Side-chain replacements in a minibinder for a bacterial CYTH domain-containing protein

Target sequence: MAVEIERKWLVPGPLPGIVAAVAAEPIEQGYLVIAEDGSEARLRRKSGRPVLTVKSAGTLTRQETEIDLSEDQYAALWPATAGRRLTKDRHRLPDGIDVDVYTGALAGLIVAEVEFASESDADAFTAPDWFGTDVTADLAYKNHRLATRGRPDGA

Starting binder sequence: SELIALLKVLIKLLKEVLKNMREDEEFDVEVGRAYAGVLFKIFQLMMANGGISVDFKFDASKLNSKEDIEKFMKELIKKAKEIAKELEEEEEQ

In silico complex, binder last:
Amino acid sequence: MAVEIERKWLVPGPLPGIVAAVAAEPIEQGYLVIAEDGSEARLRRKSGRPVLTVKSAGTLTRQETEIDLSEDQYAALWPATAGRRLTKDRHRLPDGIDVDVYTGALAGLIVAEVEFASESDADAFTAPDWFGTDVTADLAYKNHRLATRGRPDGA
Amino acid sequence: SELIALLKVLIKLLKEVLKNMREDEEFDVEVGRAYAGVLFKIFQLMMANGGISVDFKFDASKLNSKEDIEKFMKELIKKAKEIAKELEEEEEQ
Repeated sequence: MAVEIERKWLVPGPLPGIVAAVAAEPIEQGYLVIAEDGSEARLRRKSGRPVLTVKSAGTLTRQETEIDLSEDQYAALWPATAGRRLTKDRHRLPDGIDVDVYTGALAGLIVAEVEFASESDADAFTAPDWFGTDVTADLAYKNHRLATRGRPDGA
Repeated sequence: SELIALLKVLIKLLKEVLKNMREDEEFDVEVGRAYAGVLFKIFQLMMANGGISVDFKFDASKLNSKEDIEKFMKELIKKAKEIAKELEEEEEQ
């Protein structure tokens, strides 16, 4: 199983020019399965590329398995995600930083995600001053929660 | 044909998970059990979409070791292959 090590921050805005200058990659995603422990199966289309991902429970560190789908496979599975979907525009910066500008029902939410090679790298990371609250451990900001329950209070 | 393609996706995913489990020296049974549950739910969604009723059950309480989980996933692969083969034979008539 591949391991994903990731921290998340709210970005209160406005977006710095370095983010705005990067072309956004549109993402749509929906959840086929959300288990009680927080493990999930997710469909995602990023810049037209459809994938299916299974992720373990967890916050900082999660295990994942991902496979590519054909357009026909994606279309056949997508209806099963009804009511558990979100969209966002991803701005990919250097050093593993992704800034996601949520759209649709989640408009106004901006989240910075940083992926790390190790937990010690994650612990050592110093966030830029334009990052806001660290929400890595806040389950309300997991995408499957956003997709089912919307923006948390105070977001 | 769409269901056949979806079953092949599930088989590919199950095989990849099995491979990763066998290579994982620090295998966590709780993680493996959760993966088995999620993969089984994907299978159920595919069968429901295809209108196929299948007598194949998931019982987390019986998945207490790496070997139990591997056996379950192999049985699910076998079942998915059987269904895909039957559907392929029906489409060839």

All structures and binding effects described here were predicted by computation, not measured in a laboratory.

Step 1. In silico, the affinity of the V9E, E16Y variant declined relative to the starting design, which remained the template (the best design so far). In the binder's first helix, V9 had rested against target I67, L69 and Q73, and E16 against target T65. The variant had no reliable bound structure. A charge beside the target's isoleucine and leucine was plausibly costly, but either replacement could have been responsible.

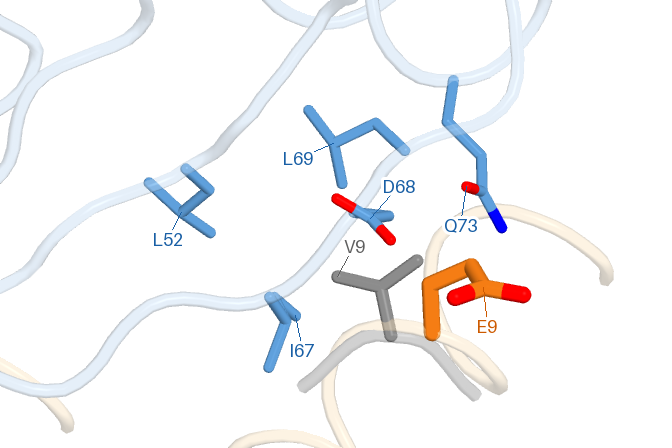
V9E near target I67, L69 and Q73, with the variant overlaid on the earlier design's pose, the old side chain gray, the new one orange and target residues blue. Throughout, dashed lines are the polar contacts of just the one model drawn; the text counts only contacts that most of the models share.

Step 2. The binder bearing E2Q, E16K and I42L was predicted to outperform the template by a wide margin, and took its place. Q2 settled against target A76, which E2 had only grazed. K16 kept the contact with target T65 and added a hydrogen bond to the backbone of target E66. In the second helix, L42 lay against target L32, whereas I42 had met target A41. Binder L13 also reached target V54, and binder N20 formed a backbone hydrogen bond with target M1. Removing two negative charges may have suited this acidic target surface, though the gain belonged to the three replacements together.

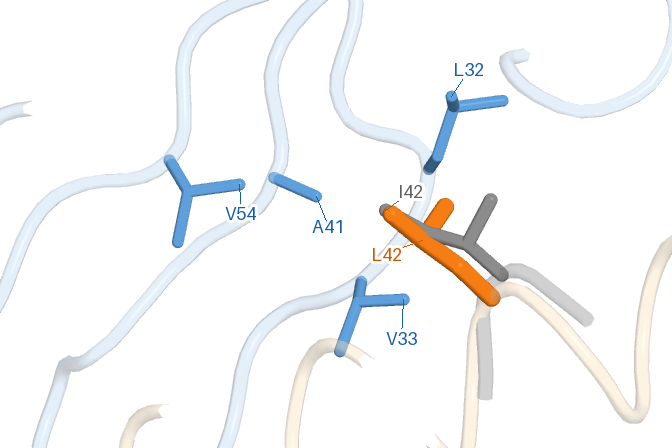
I42L with target L32, V33, A41 and V54.

Step 3. V9S, N20V and V38T together rendered the binder far less potent in the prediction, and were dropped. S9 hydrogen-bonded to target Q73 but gave up valine's packing on target L69. V20 still touched target M1, without the backbone hydrogen bond. T38, in the second helix, hydrogen-bonded to target S39 and met E40, but lost target A41 and V54. Binder L6 and L13 also lost target A76 and L52, respectively. The new polar contacts apparently did not repay the lost nonpolar packing.

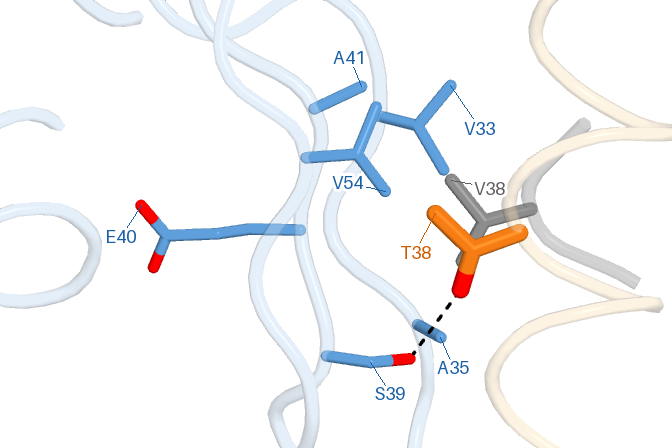
V38T with target V33, S39, E40, A41 and V54.

Step 4. The model suggested that L6M with Y35V left affinity lower than before, so the template stood. M6 touched target A76 and L77, just as leucine had. In the second helix, Y35 had spread over target M1, V54, K55 and S56 and hydrogen-bonded to the target backbone at V54, Q63, E64 and T65. V35 retained only S56, and binder N20 lost its backbone bond to M1. Valine may have been too short for this site, although a cost from methionine could not be excluded.

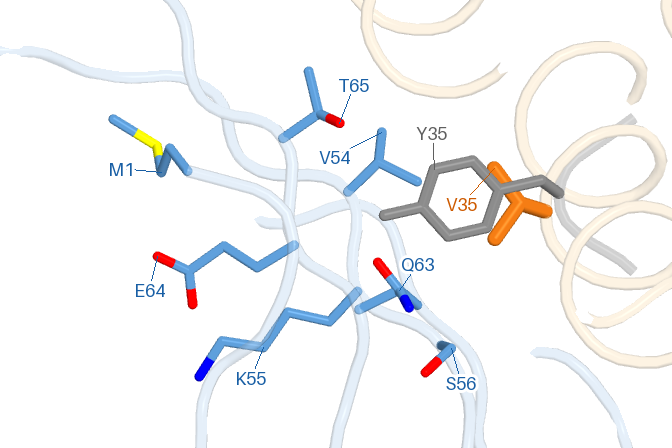
Y35V with target M1, V54 to S56 and Q63 to T65.

Step 5. K16Y was evaluated alone, and the predicted effect on binding was strongly unfavorable. Lysine had lain along target T65 and bonded to the backbone of E66, whereas tyrosine yielded no dependable pose. A rigid, uncharged ring probably fitted poorly where a slender chain had met the target strand. Y16 might therefore also have contributed to the decline in step 1. The template kept K16.

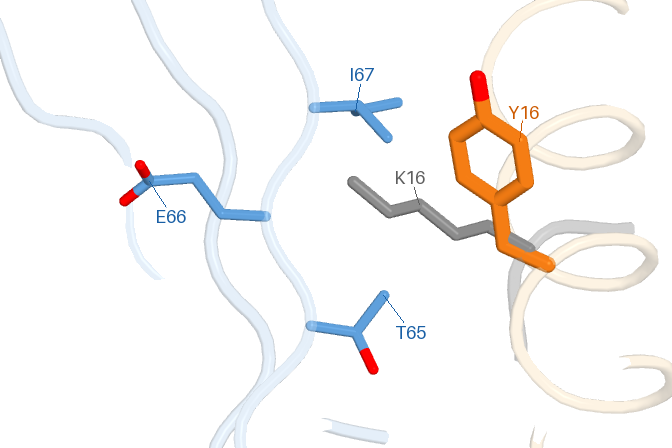
K16Y with target T65, E66 and I67.

Step 6. Once Y35I was introduced, the design was predicted to bind more tightly, and it became the template. I35 packed against target V54 and S56, giving up tyrosine's hydrogen bonds and its contacts with target M1 and K55. Binder N20 again lost its backbone bond to M1, so neither that bond nor tyrosine's had been essential. Isoleucine, one carbon larger than the valine of step 4, reached V54 where valine had not. A compact nonpolar fit there may have been worth more than hydrogen bonds that required stripping water from the target backbone.

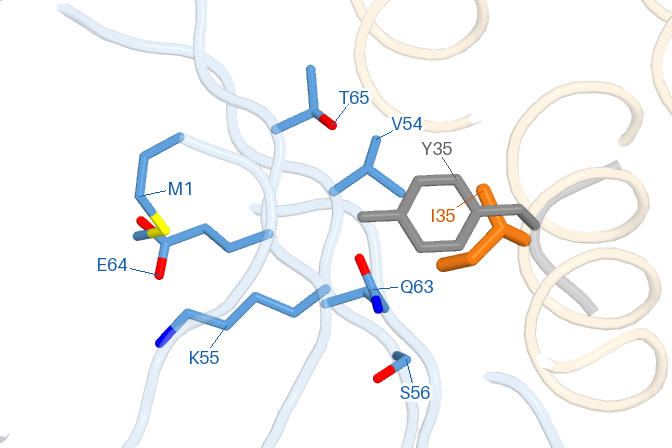
Y35I with target M1, V54 to S56 and Q63 to T65.

Step 7. The computed affinity of the K16R variant fell far below the template's, and lysine stayed. No convincing complex emerged to replace lysine's contacts with target T65 and E66. Since arginine preserved the positive charge, charge alone was evidently insufficient. Its broad guanidinium group may have fitted badly in a space that had accepted both lysine and the original glutamate.

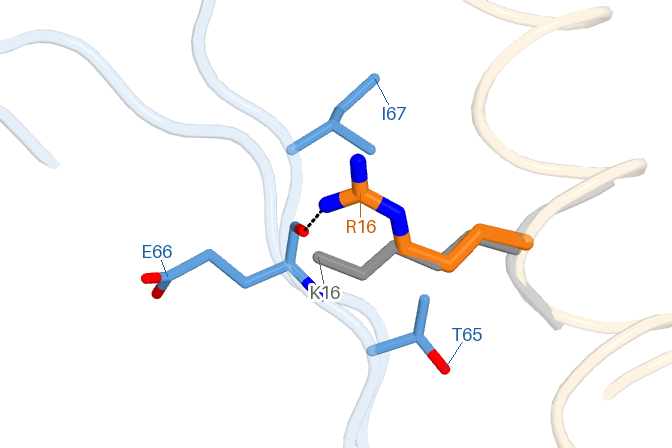
K16R with target T65, E66 and I67.

Step 8. The binder bearing A5Y, V9F and K16R was predicted to underperform the template badly, and was set aside. A5 had only brushed target Q73, and V9 had packed on target L69 and Q73. The variant could not be placed with confidence. Two aromatic rings on neighboring helical turns may have crowded the interface, but K16R had caused a large loss by itself, so neither ring could be judged.

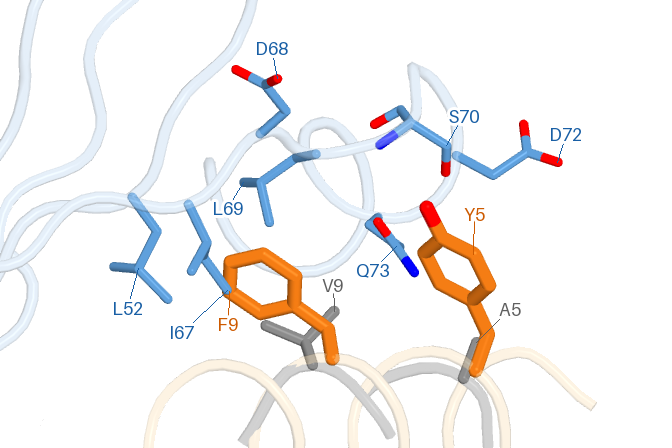
V9F and A5Y near target I67, L69, D72 and Q73, with the variant overlaid on the earlier design's pose.

Step 9. K16F with N20V made the binder much less potent in the model, and the template was unchanged. K16 had engaged target T65 and E66, while N20 by then touched target A2 and hydrogen-bonded to T65. Neither new side chain could donate a hydrogen bond, and no reliable pose was found. The result resembled that of tyrosine at position 16, leaving the share of V20 unknown.

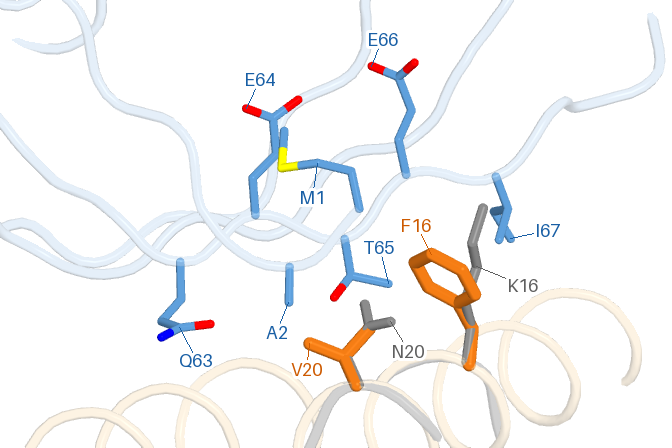
K16F and N20V near target M1, A2, T65 and E66, with the variant overlaid on the earlier design's pose.

Step 10. The model suggested that A5I with K41R raised affinity, and both were carried into the template. I5 packed against target Q73, which alanine had scarcely reached. In the second helix, R41 kept lysine's contact with target V33 and added a hydrogen bond to the backbone of target I34. Binder K12 gained a bond to the backbone of target D68, and binder K16 met target I67, while binder L13 lost target T65. Both larger side chains seemed to fill gaps at the edges of the interface, but their contributions were not separated.

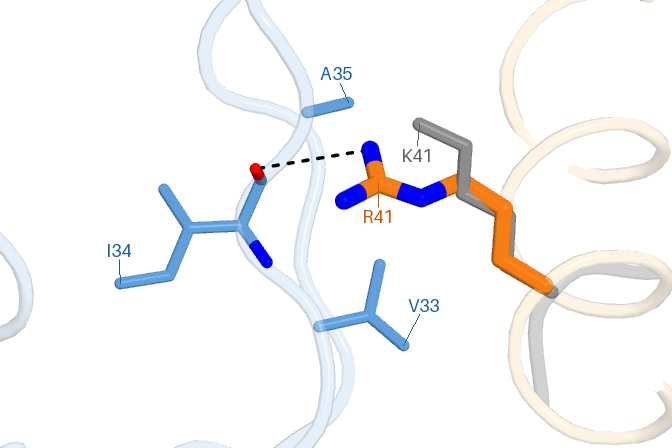
K41R with target V33, I34 and A35.

Step 11. L42E was evaluated next, and the computed call was strongly unfavorable. L42 had by then been nestled among target L32, V33 and A41, and the glutamate variant had no trustworthy pose. This nonpolar patch had accommodated both isoleucine and leucine, and probably offered nothing to offset the burial of a carboxylate. L42 was retained.

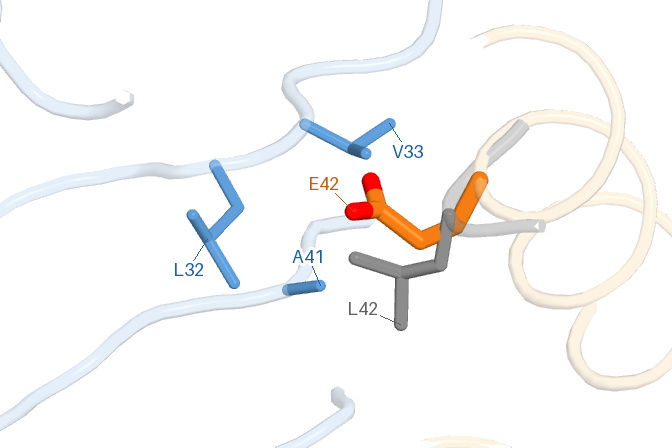
L42E with target L32, V33 and A41.

Step 12. With S53E introduced, the design was predicted to bind about as tightly as before, and the template kept serine. Position 53 lay in a binder loop, where neither side chain made lasting contact with the target, which probably explained the tolerance. Binder N20 lost its contact with target A2 at no evident cost.

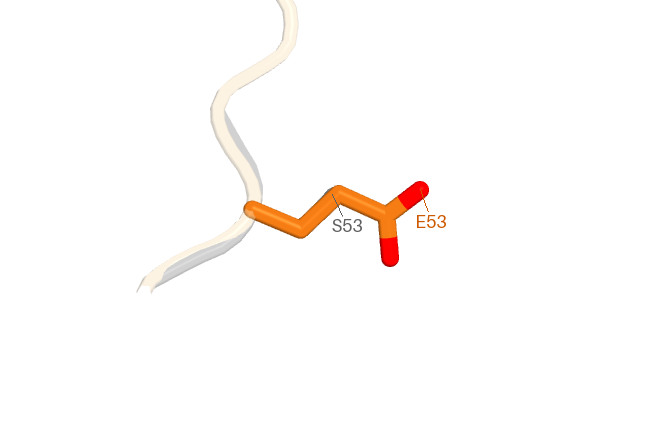
S53E, with no target residue close enough to be drawn.

Step 13. In silico, the V31T variant's affinity was on par with the template's, and it was not adopted. Both side chains, in the second helix, rested against target Q63. Threonine has nearly the shape of valine, and its hydroxyl was presumably acceptable beside a polar neighbor.

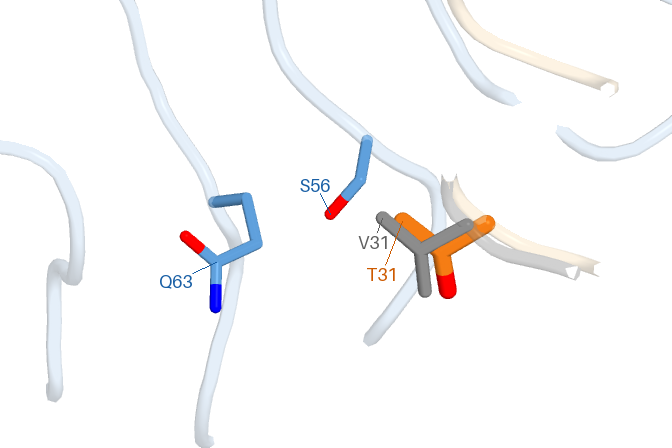
V31T with target S56 and Q63.

Step 14. The binder bearing K12M and A34V was predicted to perform far worse than the template, and was discarded. M12, in the first helix, preserved the packing on target I67 but lost lysine's hydrogen bond to the backbone of D68. V34, in the second, only skimmed target D37 and S39, as alanine had. Binder N20 shifted from target A2 to M1, which binder I35 also touched. Losing the bond and a positive charge near D68 was a plausible cause, though a penalty from the bulkier valine remained possible.

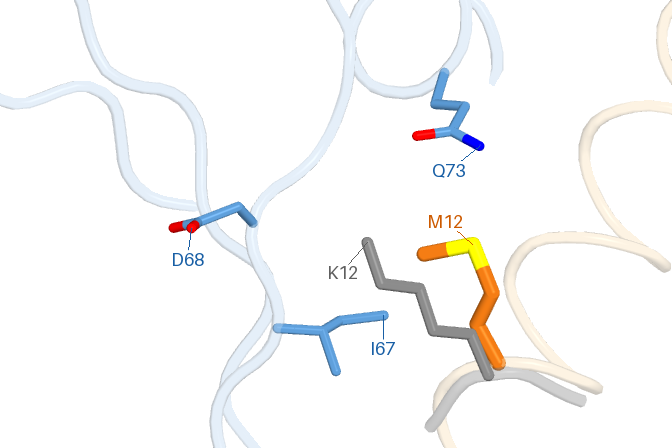
K12M with target I67, D68 and Q73.

Step 15. Q2F with L42H rendered the binder far less potent by prediction, and neither was kept. Q2 had lain against target A76, and L42 against target L32, V33 and A41, but the variant gave no credible pose. A polar ring on that nonpolar patch could have been disfavored much as glutamate was, although F2 was not assessed separately.

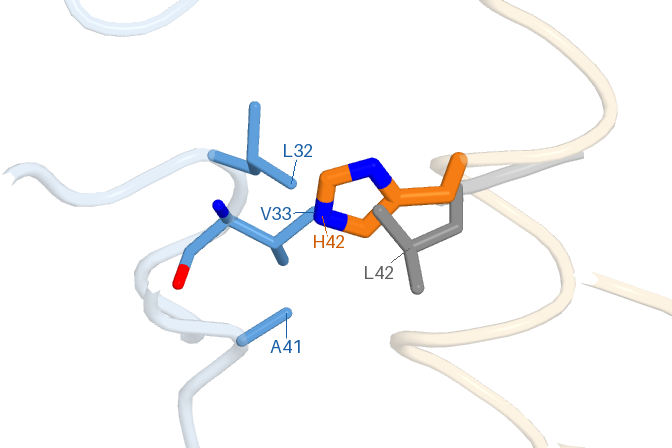
L42H near target L32, V33 and A41, with the variant overlaid on the earlier design's pose.

The best design was the template from step 10, carrying E2Q, A5I, E16K, Y35I, K41R and I42L. It was predicted to bind far better than the starting design, with a confidently modelled interface.

Final binder sequence: SQLIILLKVLIKLLKKVLKNMREDEEFDVEVGRAIAGVLFRLFQLMMANGGISVDFKFDASKLNSKEDIEKFMKELIKKAKEIAKELEEEEEQ

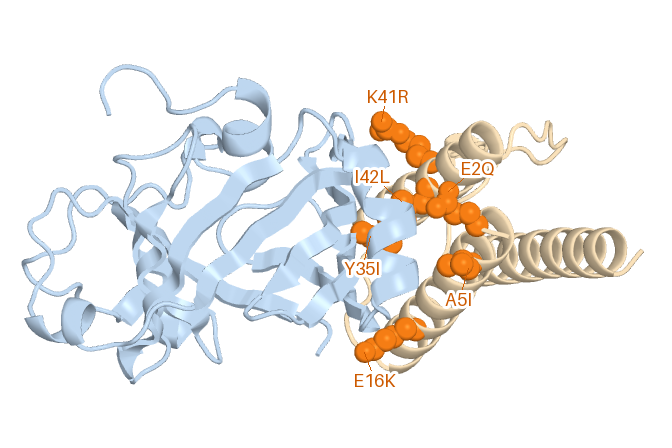
The final complex, with the target pale blue, the binder pale orange and the side chains that differ from the start as orange spheres.

Overall, the predictions favored two binder helices presenting aliphatic side chains. On the first, I5, L6, V9 and L13 covered the target's Q73 to L77 helix and its L52, V54, I67 and L69. On the second, I35, V38, L42 and L45 covered target V54, A41, V33 and L32, with isoleucine preferred to tyrosine at 35. Around this core, the favored design had K12, K16 and R41 hydrogen-bonding to the target backbone at D68, E66 and I34, with Q2 and N20 at the margins.

The clearest replacements to avoid were arginine or tyrosine at binder position 16 and glutamate at 42, each strongly disfavored alone. Evidence against polar or aromatic residues at 9, methionine at 12, valine at 20 or 35, threonine at 38, phenylalanine at 16 and histidine at 42 came only from combined replacements. Threonine at 31 and glutamate at 53 left predicted binding about the same.